# Redesigning a Minibinder Against a DUF4839 Domain, One Variant at a Time

The target is a DUF4839 domain-containing protein from *Streptococcus suis*.

Target sequence: MTPDNPDFTYILSNPDEAKAKEFFEKYKGVIVEFDGHVAHVMPHGSYDTRFDYLIEGGDWVDENTSNYFGEPMKFENVNFYDLKLVEDTDSVQLGQNLHIKARITGVAKLGQLIFLEPVELRSR

Starting binder sequence: MKTATVSFTINGEEHELTLTYENPKGVRVLLEETEEGEEKVGIYIPGKEPVTIFFEGSVEELKELKEKIEEAIRSQ

Here is the predicted structure of the unmutated complex.
Amino acid sequence: MTPDNPDFTYILSNPDEAKAKEFFEKYKGVIVEFDGHVAHVMPHGSYDTRFDYLIEGGDWVDENTSNYFGEPMKFENVNFYDLKLVEDTDSVQLGQNLHIKARITGVAKLGQLIFLEPVELRSR
Amino acid sequence: MKTATVSFTINGEEHELTLTYENPKGVRVLLEETEEGEEKVGIYIPGKEPVTIFFEGSVEELKELKEKIEEAIRSQ
């Protein structure tokens, strides 16, 4: 499944608690596959081995210009091995273009942010 | 370099936030929640740690805070 589905577009664009709940009940554990990029990286809390990654669809442009495809997705509290890197991919960094296969593991209560768990990430 | 100042009220207390950034299109303002389910607004500026605002309020109030921050950023 891809994240350009109308259900994804709606909940990423509209704060709506009831629709966010319906979305997660419908798509919990579903695997999405798409081309995206890393828009932001930071340590998760005080940990030095776990990070939060802000993910957006489409290709990276530059640090000061986002390539808007709607509201972002997130890998939260992941270490290097949780990223599930394959082939010649040995890191995930700000501005990197990725082919992403990931599982939907959460939706923020009001929508507008979907949490993903990496299944397979490849640099592109 | 641009600077935006946003004033808002949480639990009856007034707060002021000053943000510095190069390009308003690179700044992202997100409605988020913690693992414990606490609602927050995250402000993502390239090259900086996100600014977090914890907020207890209605959906409409959180949306209004997000939009107020976005408008302040764009107006600079």

Structures and outcomes alike were computed, not measured: each binding change below reflects how a structure prediction model scored that variant's interface, and whether any design really binds is unknown.

## K48Q

Lys48 sat in a binder loop, where its backbone hydrogen-bonded to the target's His40. K48Q was predicted to be neutral, and the starting design remained the running best. Gln48 kept the same backbone bond. Since the side chain was not the part making this contact, exchanging it probably mattered little.

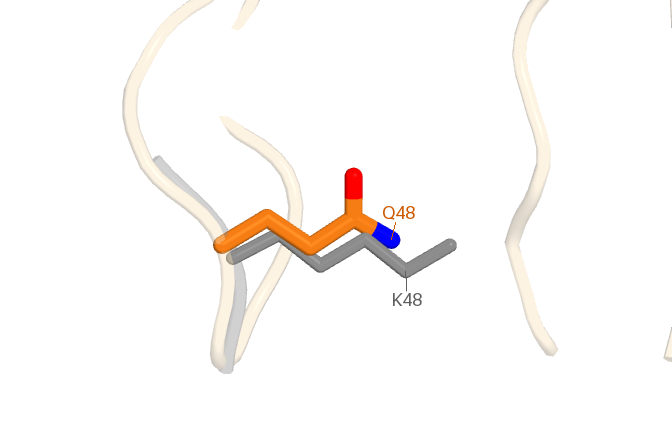
Close-up of K48Q, with the old side chain in gray and the new one in orange; no target residue, which would be blue, is close enough to be drawn. These views use one predicted model apiece and draw its polar contacts as dashes; the discussion ignores those that don't recur across predictions.

## K48P

K48P changed the same loop residue to proline. It was predicted to boost binding, and became the running best. The gain did not come from a new contact at the site: Pro48 lost the bond to the target's His40 and made no steady contact of its own. Elsewhere, the binder's Arg28 gained a hydrogen bond to the backbone of the target's Glu63, but lost its packing against Glu56. The contacts do not clearly explain the result; proline's stiffer backbone may have suited the loop.

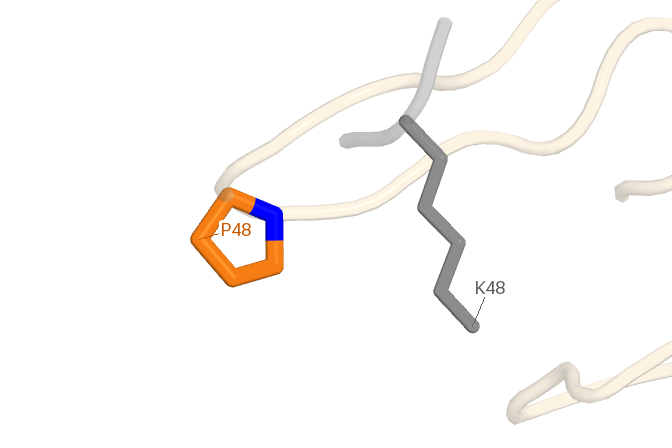
Close-up of K48P, with the old binder laid onto the new pose; no target residue is close enough to be drawn.

## T3V + T34D

Thr3, on the binder's first strand, had no steady target contact, while Thr34, on its third, packed against the target's Phe115. T3V + T34D was predicted to diminish binding strongly, so the running best was unchanged. The model could not place this variant reliably, which leaves no new contacts to compare. A charged aspartate is likely a poor neighbor for an aromatic ring, though the pair does not show which change did the harm.

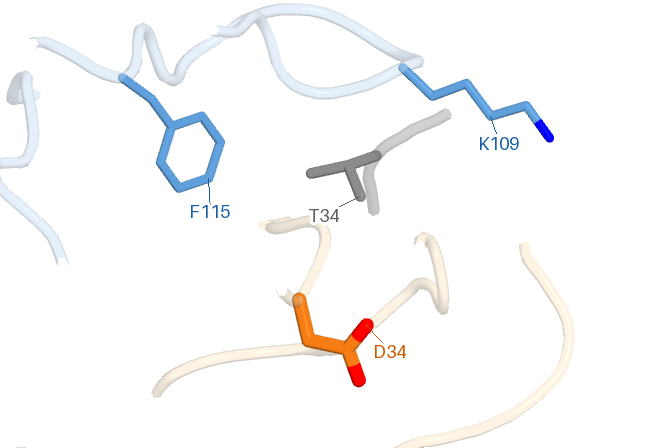
Close-up of T34D, laid onto the earlier design's pose, with the target's Lys109 and Phe115.

## E39P + K63I

Glu39, on the binder's fourth strand, lay at the edge of contact with the target's Lys109; Lys63, on the helix, had no steady partner. E39P + K63I was expected to hurt binding and was not kept. The predicted pose was too uncertain to read contacts from. Removing a negative charge near Lys109 may have contributed, but the two changes were not separated.

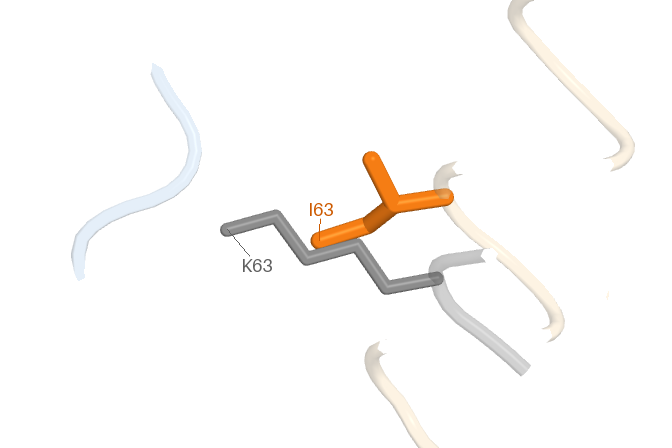
Close-up of K63I; no target residue is close enough to be drawn.

## G26T + L30F + P46G

These changes touched two loops and a strand. In the running best, the binder's Leu30 packed on the target's Leu54, Glu71 and Pro72, Pro46 packed on Glu63, and Gly26 lay lightly against Glu63 and Asn64. G26T + L30F + P46G was predicted to be strongly deleterious, and the running best stood. No dependable pose emerged. Phenylalanine may have been too bulky for leucine's place, but any of the three changes could be responsible.

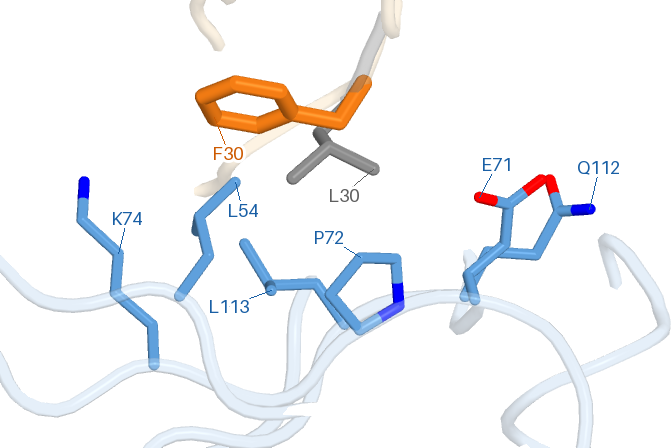
Close-up of L30F, laid onto the earlier design's pose, with the target's Leu54, Glu71, Pro72, Lys74, Gln112 and Leu113.

## E33D + V59S

Glu33, on the binder's third strand, formed a salt bridge, a backbone-to-backbone hydrogen bond and packing contacts with the target's Lys109. Val59, on the helix, packed on Leu110. E33D + V59S was predicted to be neutral, and neither change was carried forward. Asp33 made only light contacts around Lys109, and Ser59 only grazed that same lysine. The binder's Glu39, however, now packed on Lys109, which may have offset part of the loss.

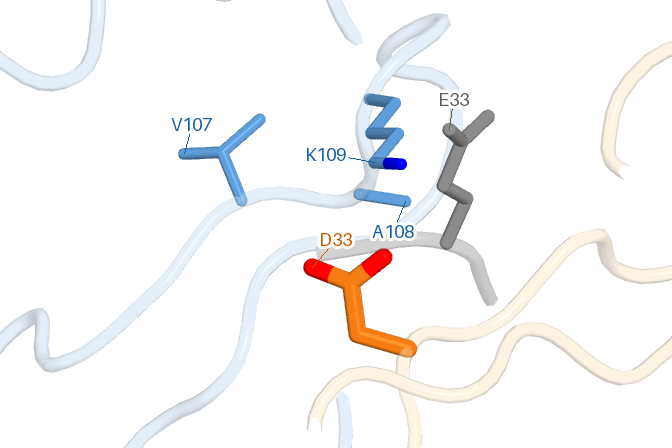
Close-up of E33D with the target's Val107, Ala108 and Lys109.

## R28L + F54Q

Arg28, in the middle of the binder's third strand, formed a salt bridge with the target's Glu56, hydrogen-bonded to the backbone of Glu63 and packed on Pro72. Phe54 had no steady contact. R28L + F54Q was predicted to diminish binding by a wide margin, and the running best stayed in place. The new pose was unreliable. Leucine carries no charge to pair with Glu56, a likely part of the problem, although F54Q was not tested alone.

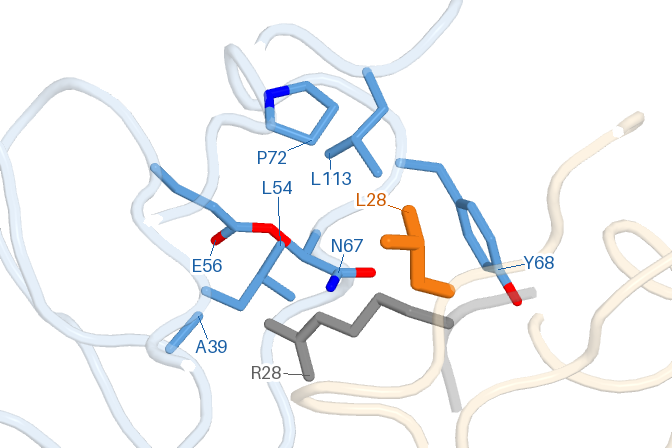
Close-up of R28L with the target's Ala39, Leu54, Glu56, Asn67, Tyr68, Pro72 and Leu113.

## L31T + T34Q + K40N

On the binder, Leu31 packed on the target's Leu110, Thr34 packed on Phe115, and Lys40 came near Glu76. L31T + T34Q + K40N was predicted to be deleterious to a large degree and was set aside. Again, the model offered no firm pose. Threonine is smaller and more polar than leucine, so it probably covered Leu110 less well; how much each change cost is unknown.

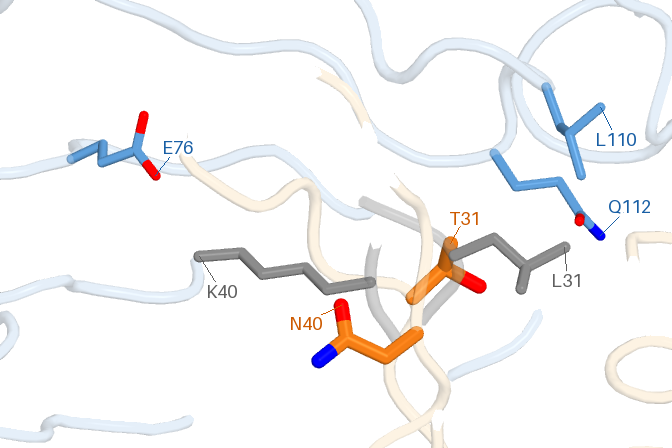
Close-up of L31T and K40N with the target's Glu76, Leu110 and Gln112.

## G26R + E33D

Here a loop glycine became arginine, and E33D appeared again, this time without V59S. G26R + E33D was expected to help, and both changes entered the running best. Where Gly26 had only grazed the target, Arg26 packed on Trp60, hydrogen-bonded to Ser66 and reached the backbones of Asp62, Glu63 and Thr65. Asp33 gave up glutamate's salt bridge with Lys109, but its side chain hydrogen-bonded to that residue's backbone. Arginine's long, polar, positively charged side chain probably suited this acidic stretch, though the pair does not isolate its effect.

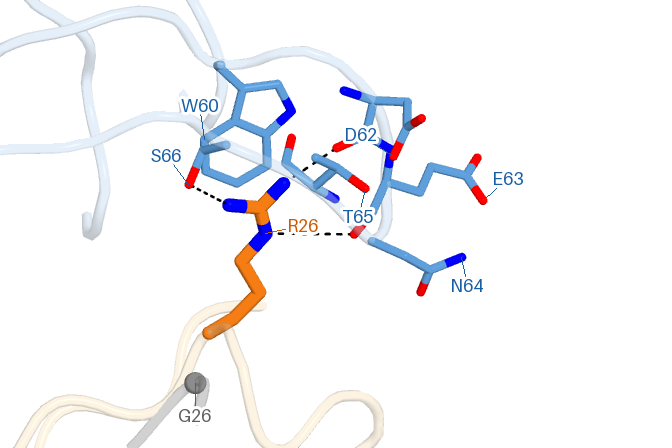
Close-up of G26R with the target's Trp60, Asp62, Glu63, Asn64, Thr65 and Ser66.

## G42A

Gly42, on the binder's fourth strand, had no steady target contact, and neither did its replacement. G42A was predicted to be deleterious, so glycine stayed. The visible losses were nearby: the backbones of the binder's Ile45 and Val51 no longer hydrogen-bonded to the target's His40. Alanine's extra bulk may have disturbed the strand slightly.

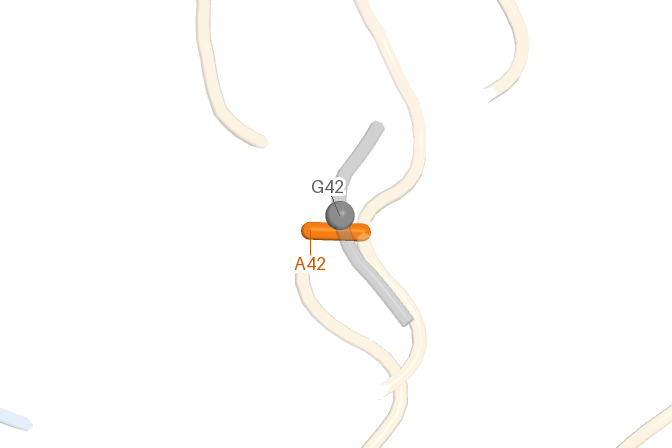
Close-up of G42A; no target residue is close enough to be drawn.

## R26F + D33H

This variant altered both positions from the G26R + E33D pair. R26F + D33H was expected to hurt binding, and the running best was retained. Phe26 lost every steady contact that Arg26 had made, while His33 still packed on the target's Lys109 but no longer hydrogen-bonded to its backbone. An aromatic side chain cannot replace arginine's charge and polar bonds, a plausible reason for the decline, though D33H may share the blame.

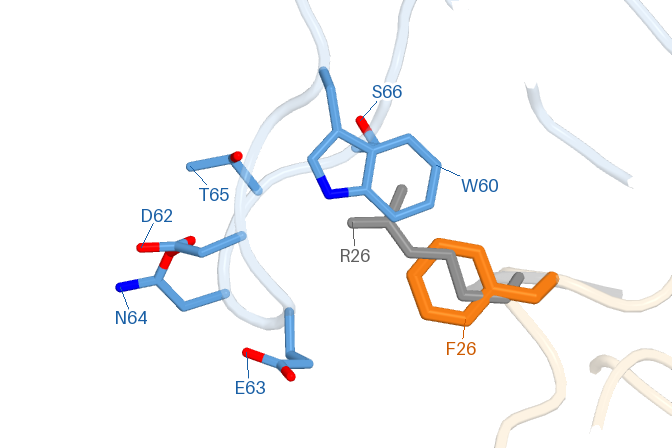
Close-up of R26F with the target's Trp60, Asp62, Glu63, Asn64, Thr65 and Ser66.

## E32Y

Glu32, on the binder's third strand, formed a salt bridge with the target's Lys74 and packed on Leu113. E32Y was predicted to diminish binding and was not adopted. Tyr32 kept the packing but lost the salt bridge. Because this was a single change, the drop belongs to it, and the missing negative charge opposite Lys74 is the likeliest reason.

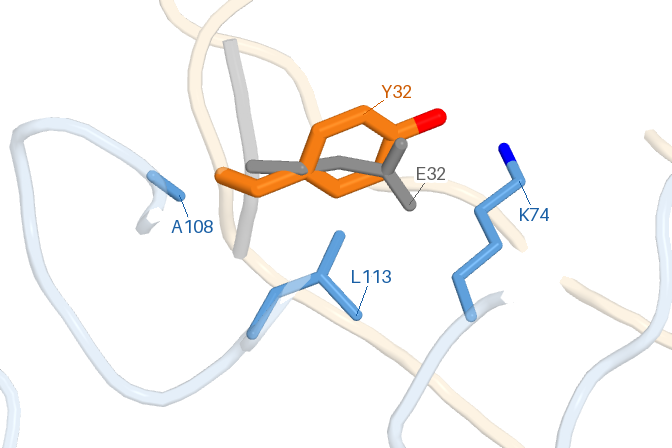
Close-up of E32Y with the target's Lys74, Ala108 and Leu113.

## R26G

R26G returned the loop position to its original glycine while leaving Asp33 in place. It was predicted to be deleterious, and Arg26 stayed in the running best. Gly26 made one backbone-to-backbone hydrogen bond with the target's Asn64 in place of arginine's whole set of contacts, and the binder's pose shifted. This single change indicates that Arg26 itself was favored in this design, probably through its polar reach.

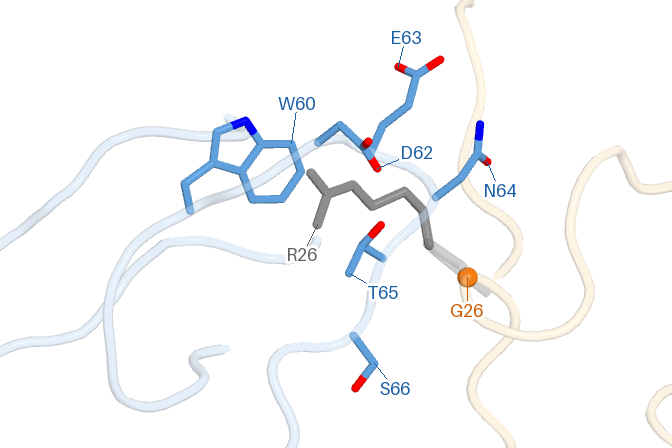
Close-up of R26G with the target's Trp60, Asp62, Glu63, Asn64, Thr65 and Ser66.

## E32Q + Y44L

Tyr44, on the binder's fourth strand, packed on the target's His40 and Leu54 and hydrogen-bonded to Lys74, the same lysine that paired with Glu32. E32Q + Y44L was predicted to diminish binding severely and was rejected. Gln32 hydrogen-bonded to Lys74 and Glu76 and still packed on Leu113, whereas Leu44 kept only the contact with His40. Leucine has no polar group to bond with Lys74, which may explain part of the loss, but the changes were not separated.

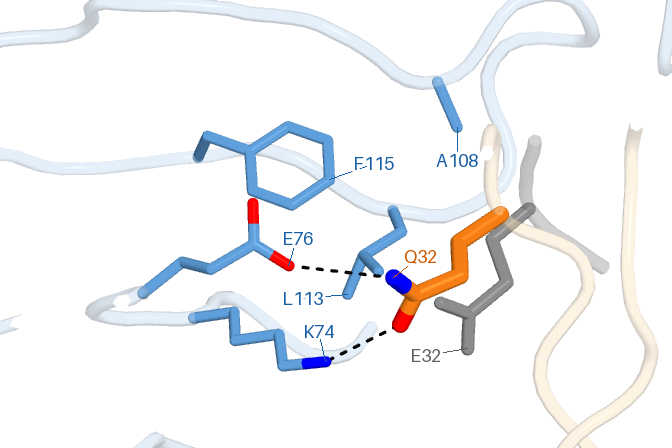
Close-up of E32Q with the target's Lys74, Glu76, Ala108, Leu113 and Phe115.

## R28I + I45H

In the running best, the binder's Arg28 kept its salt bridge with the target's Glu56 and packed on Leu54, Glu56 and Tyr68, while the backbone of Ile45 hydrogen-bonded to His40. R28I + I45H was expected to hurt binding greatly, and neither change was kept. The pose could not be trusted. As with R28L, an uncharged side chain could not pair with Glu56, though I45H may also have contributed.

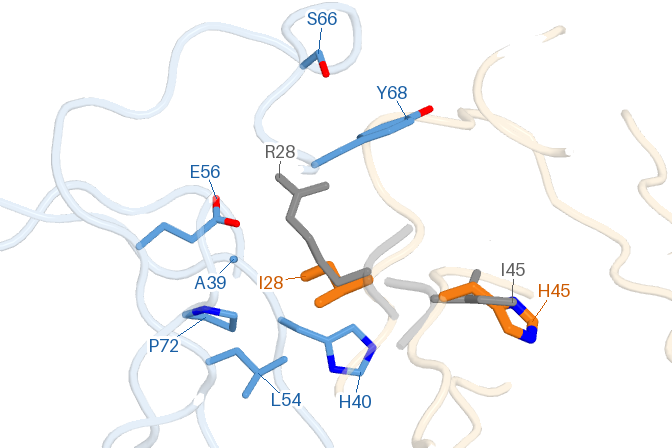
Close-up of R28I and I45H with the target's Ala39, His40, Leu54, Glu56, Ser66, Tyr68 and Pro72.

## L31F + G47T + E67R

Leu31 packed on the target's Gln112, Gly47 lightly touched Leu94, and Glu67, on the binder's helix, had no steady contact. L31F + G47T + E67R was predicted to be beneficial, and all three changes joined the running best. Phe31 packed on both Leu110 and Gln112; Thr47 remained only in light contact and Arg67 had none. The larger aromatic side chain at position 31 offers the clearest reason for the gain, but the trio leaves the credit unassigned.

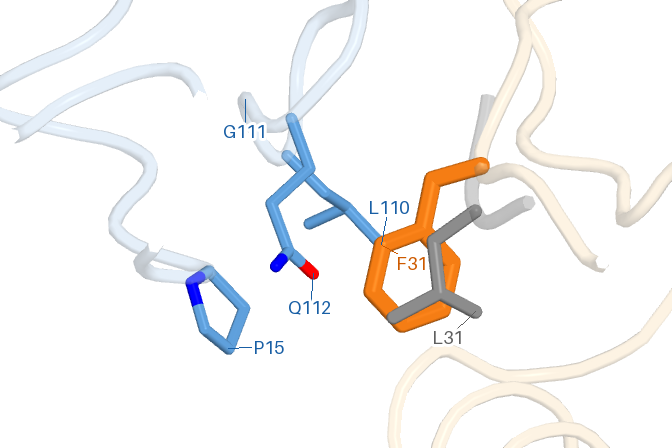
Close-up of L31F with the target's Pro15, Leu110, Gly111 and Gln112.

## F54Y + V59S

Phe54, on the binder's fifth strand, had no steady target contact, and Val59 packed on the target's Leu110. F54Y + V59S was predicted to boost binding, and both changes were carried forward. Tyr54 hydrogen-bonded to Lys74, while Ser59 still packed on Leu110. Tyrosine's added hydroxyl made a polar contact possible, a reasonable explanation for some of the gain, with the share owed to V59S unknown.

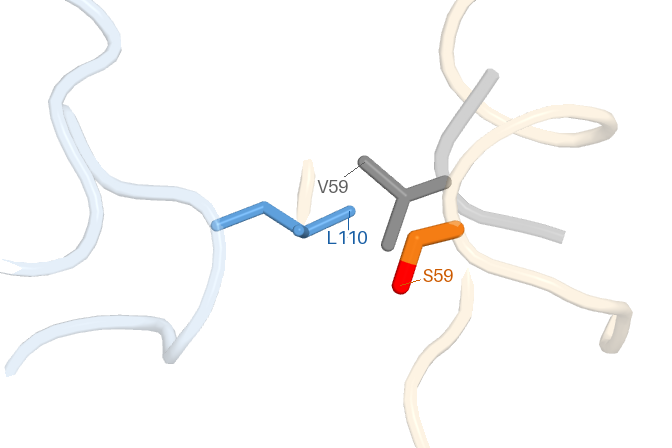
Close-up of V59S with the target's Leu110.

## H15R + I69A

Neither His15, on the binder's second strand, nor Ile69, on its helix, had a steady target contact, and their replacements gained none. H15R + I69A was expected to hurt binding, and the running best held. Around Lys109, the binder lost Gly37's backbone hydrogen bond and Glu39's packing. Why changes at two non-contacting positions should do this is not clear from the contacts.

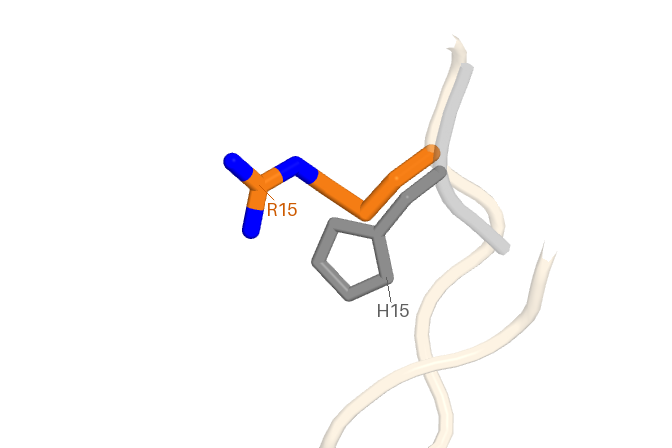
Close-up of H15R; no target residue is close enough to be drawn.

## The Final Design

The best design overall was the F54Y + V59S variant, predicted to bind far better than the starting design. It carried K48P, G26R, E33D, L31F, G47T, E67R, F54Y and V59S.

Final binder sequence: MKTATVSFTINGEEHELTLTYENPKRVRVLFEDTEEGEEKVGIYIPTPEPVTIYFEGSSEELKELKRKIEEAIRSQ

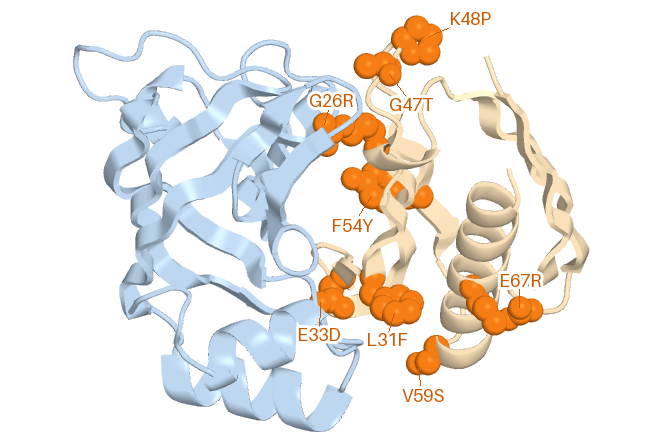
The whole final complex, with the target in pale blue, the binder in pale orange and the side chains that differ from the start as orange spheres.

## What This Target Wants From a Binder

The predictions favor charge and polarity matched to the target's own. At position 26, arginine reached Trp60, Ser66 and the backbones of Asp62 and Glu63; returning it to glycine alone was predicted to hurt. At position 28, arginine paired with Glu56, and both variants that put a greasy side chain there fared much worse, though each carried a second change.

Lys74 favors negative or polar partners. Glu32 formed a salt bridge with it, and tyrosine alone at that position was unfavorable. Tyr44 and Tyr54 also hydrogen-bonded to this lysine, but the evidence for each came from paired changes. Near Lys109, aspartate at position 33 was part of a favorable pair, yet E33D was neutral alongside V59S, so its own value remains open.

Around Leu110, a large hydrophobic side chain at position 31 looks suitable: phenylalanine appeared in a favorable trio and threonine in a very unfavorable one. Leu30, against Leu54 and Pro72, is best left alone on present evidence, as is Thr34 beside Phe115.

Finally, the predictions advise care away from direct contacts. Proline at position 48 helped without touching the target, while alanine at position 42 hurt. What to avoid, then, is losing the charges opposite Glu56 and Lys74, stripping Arg26 from its loop, and assuming that a residue without a contact is free to change.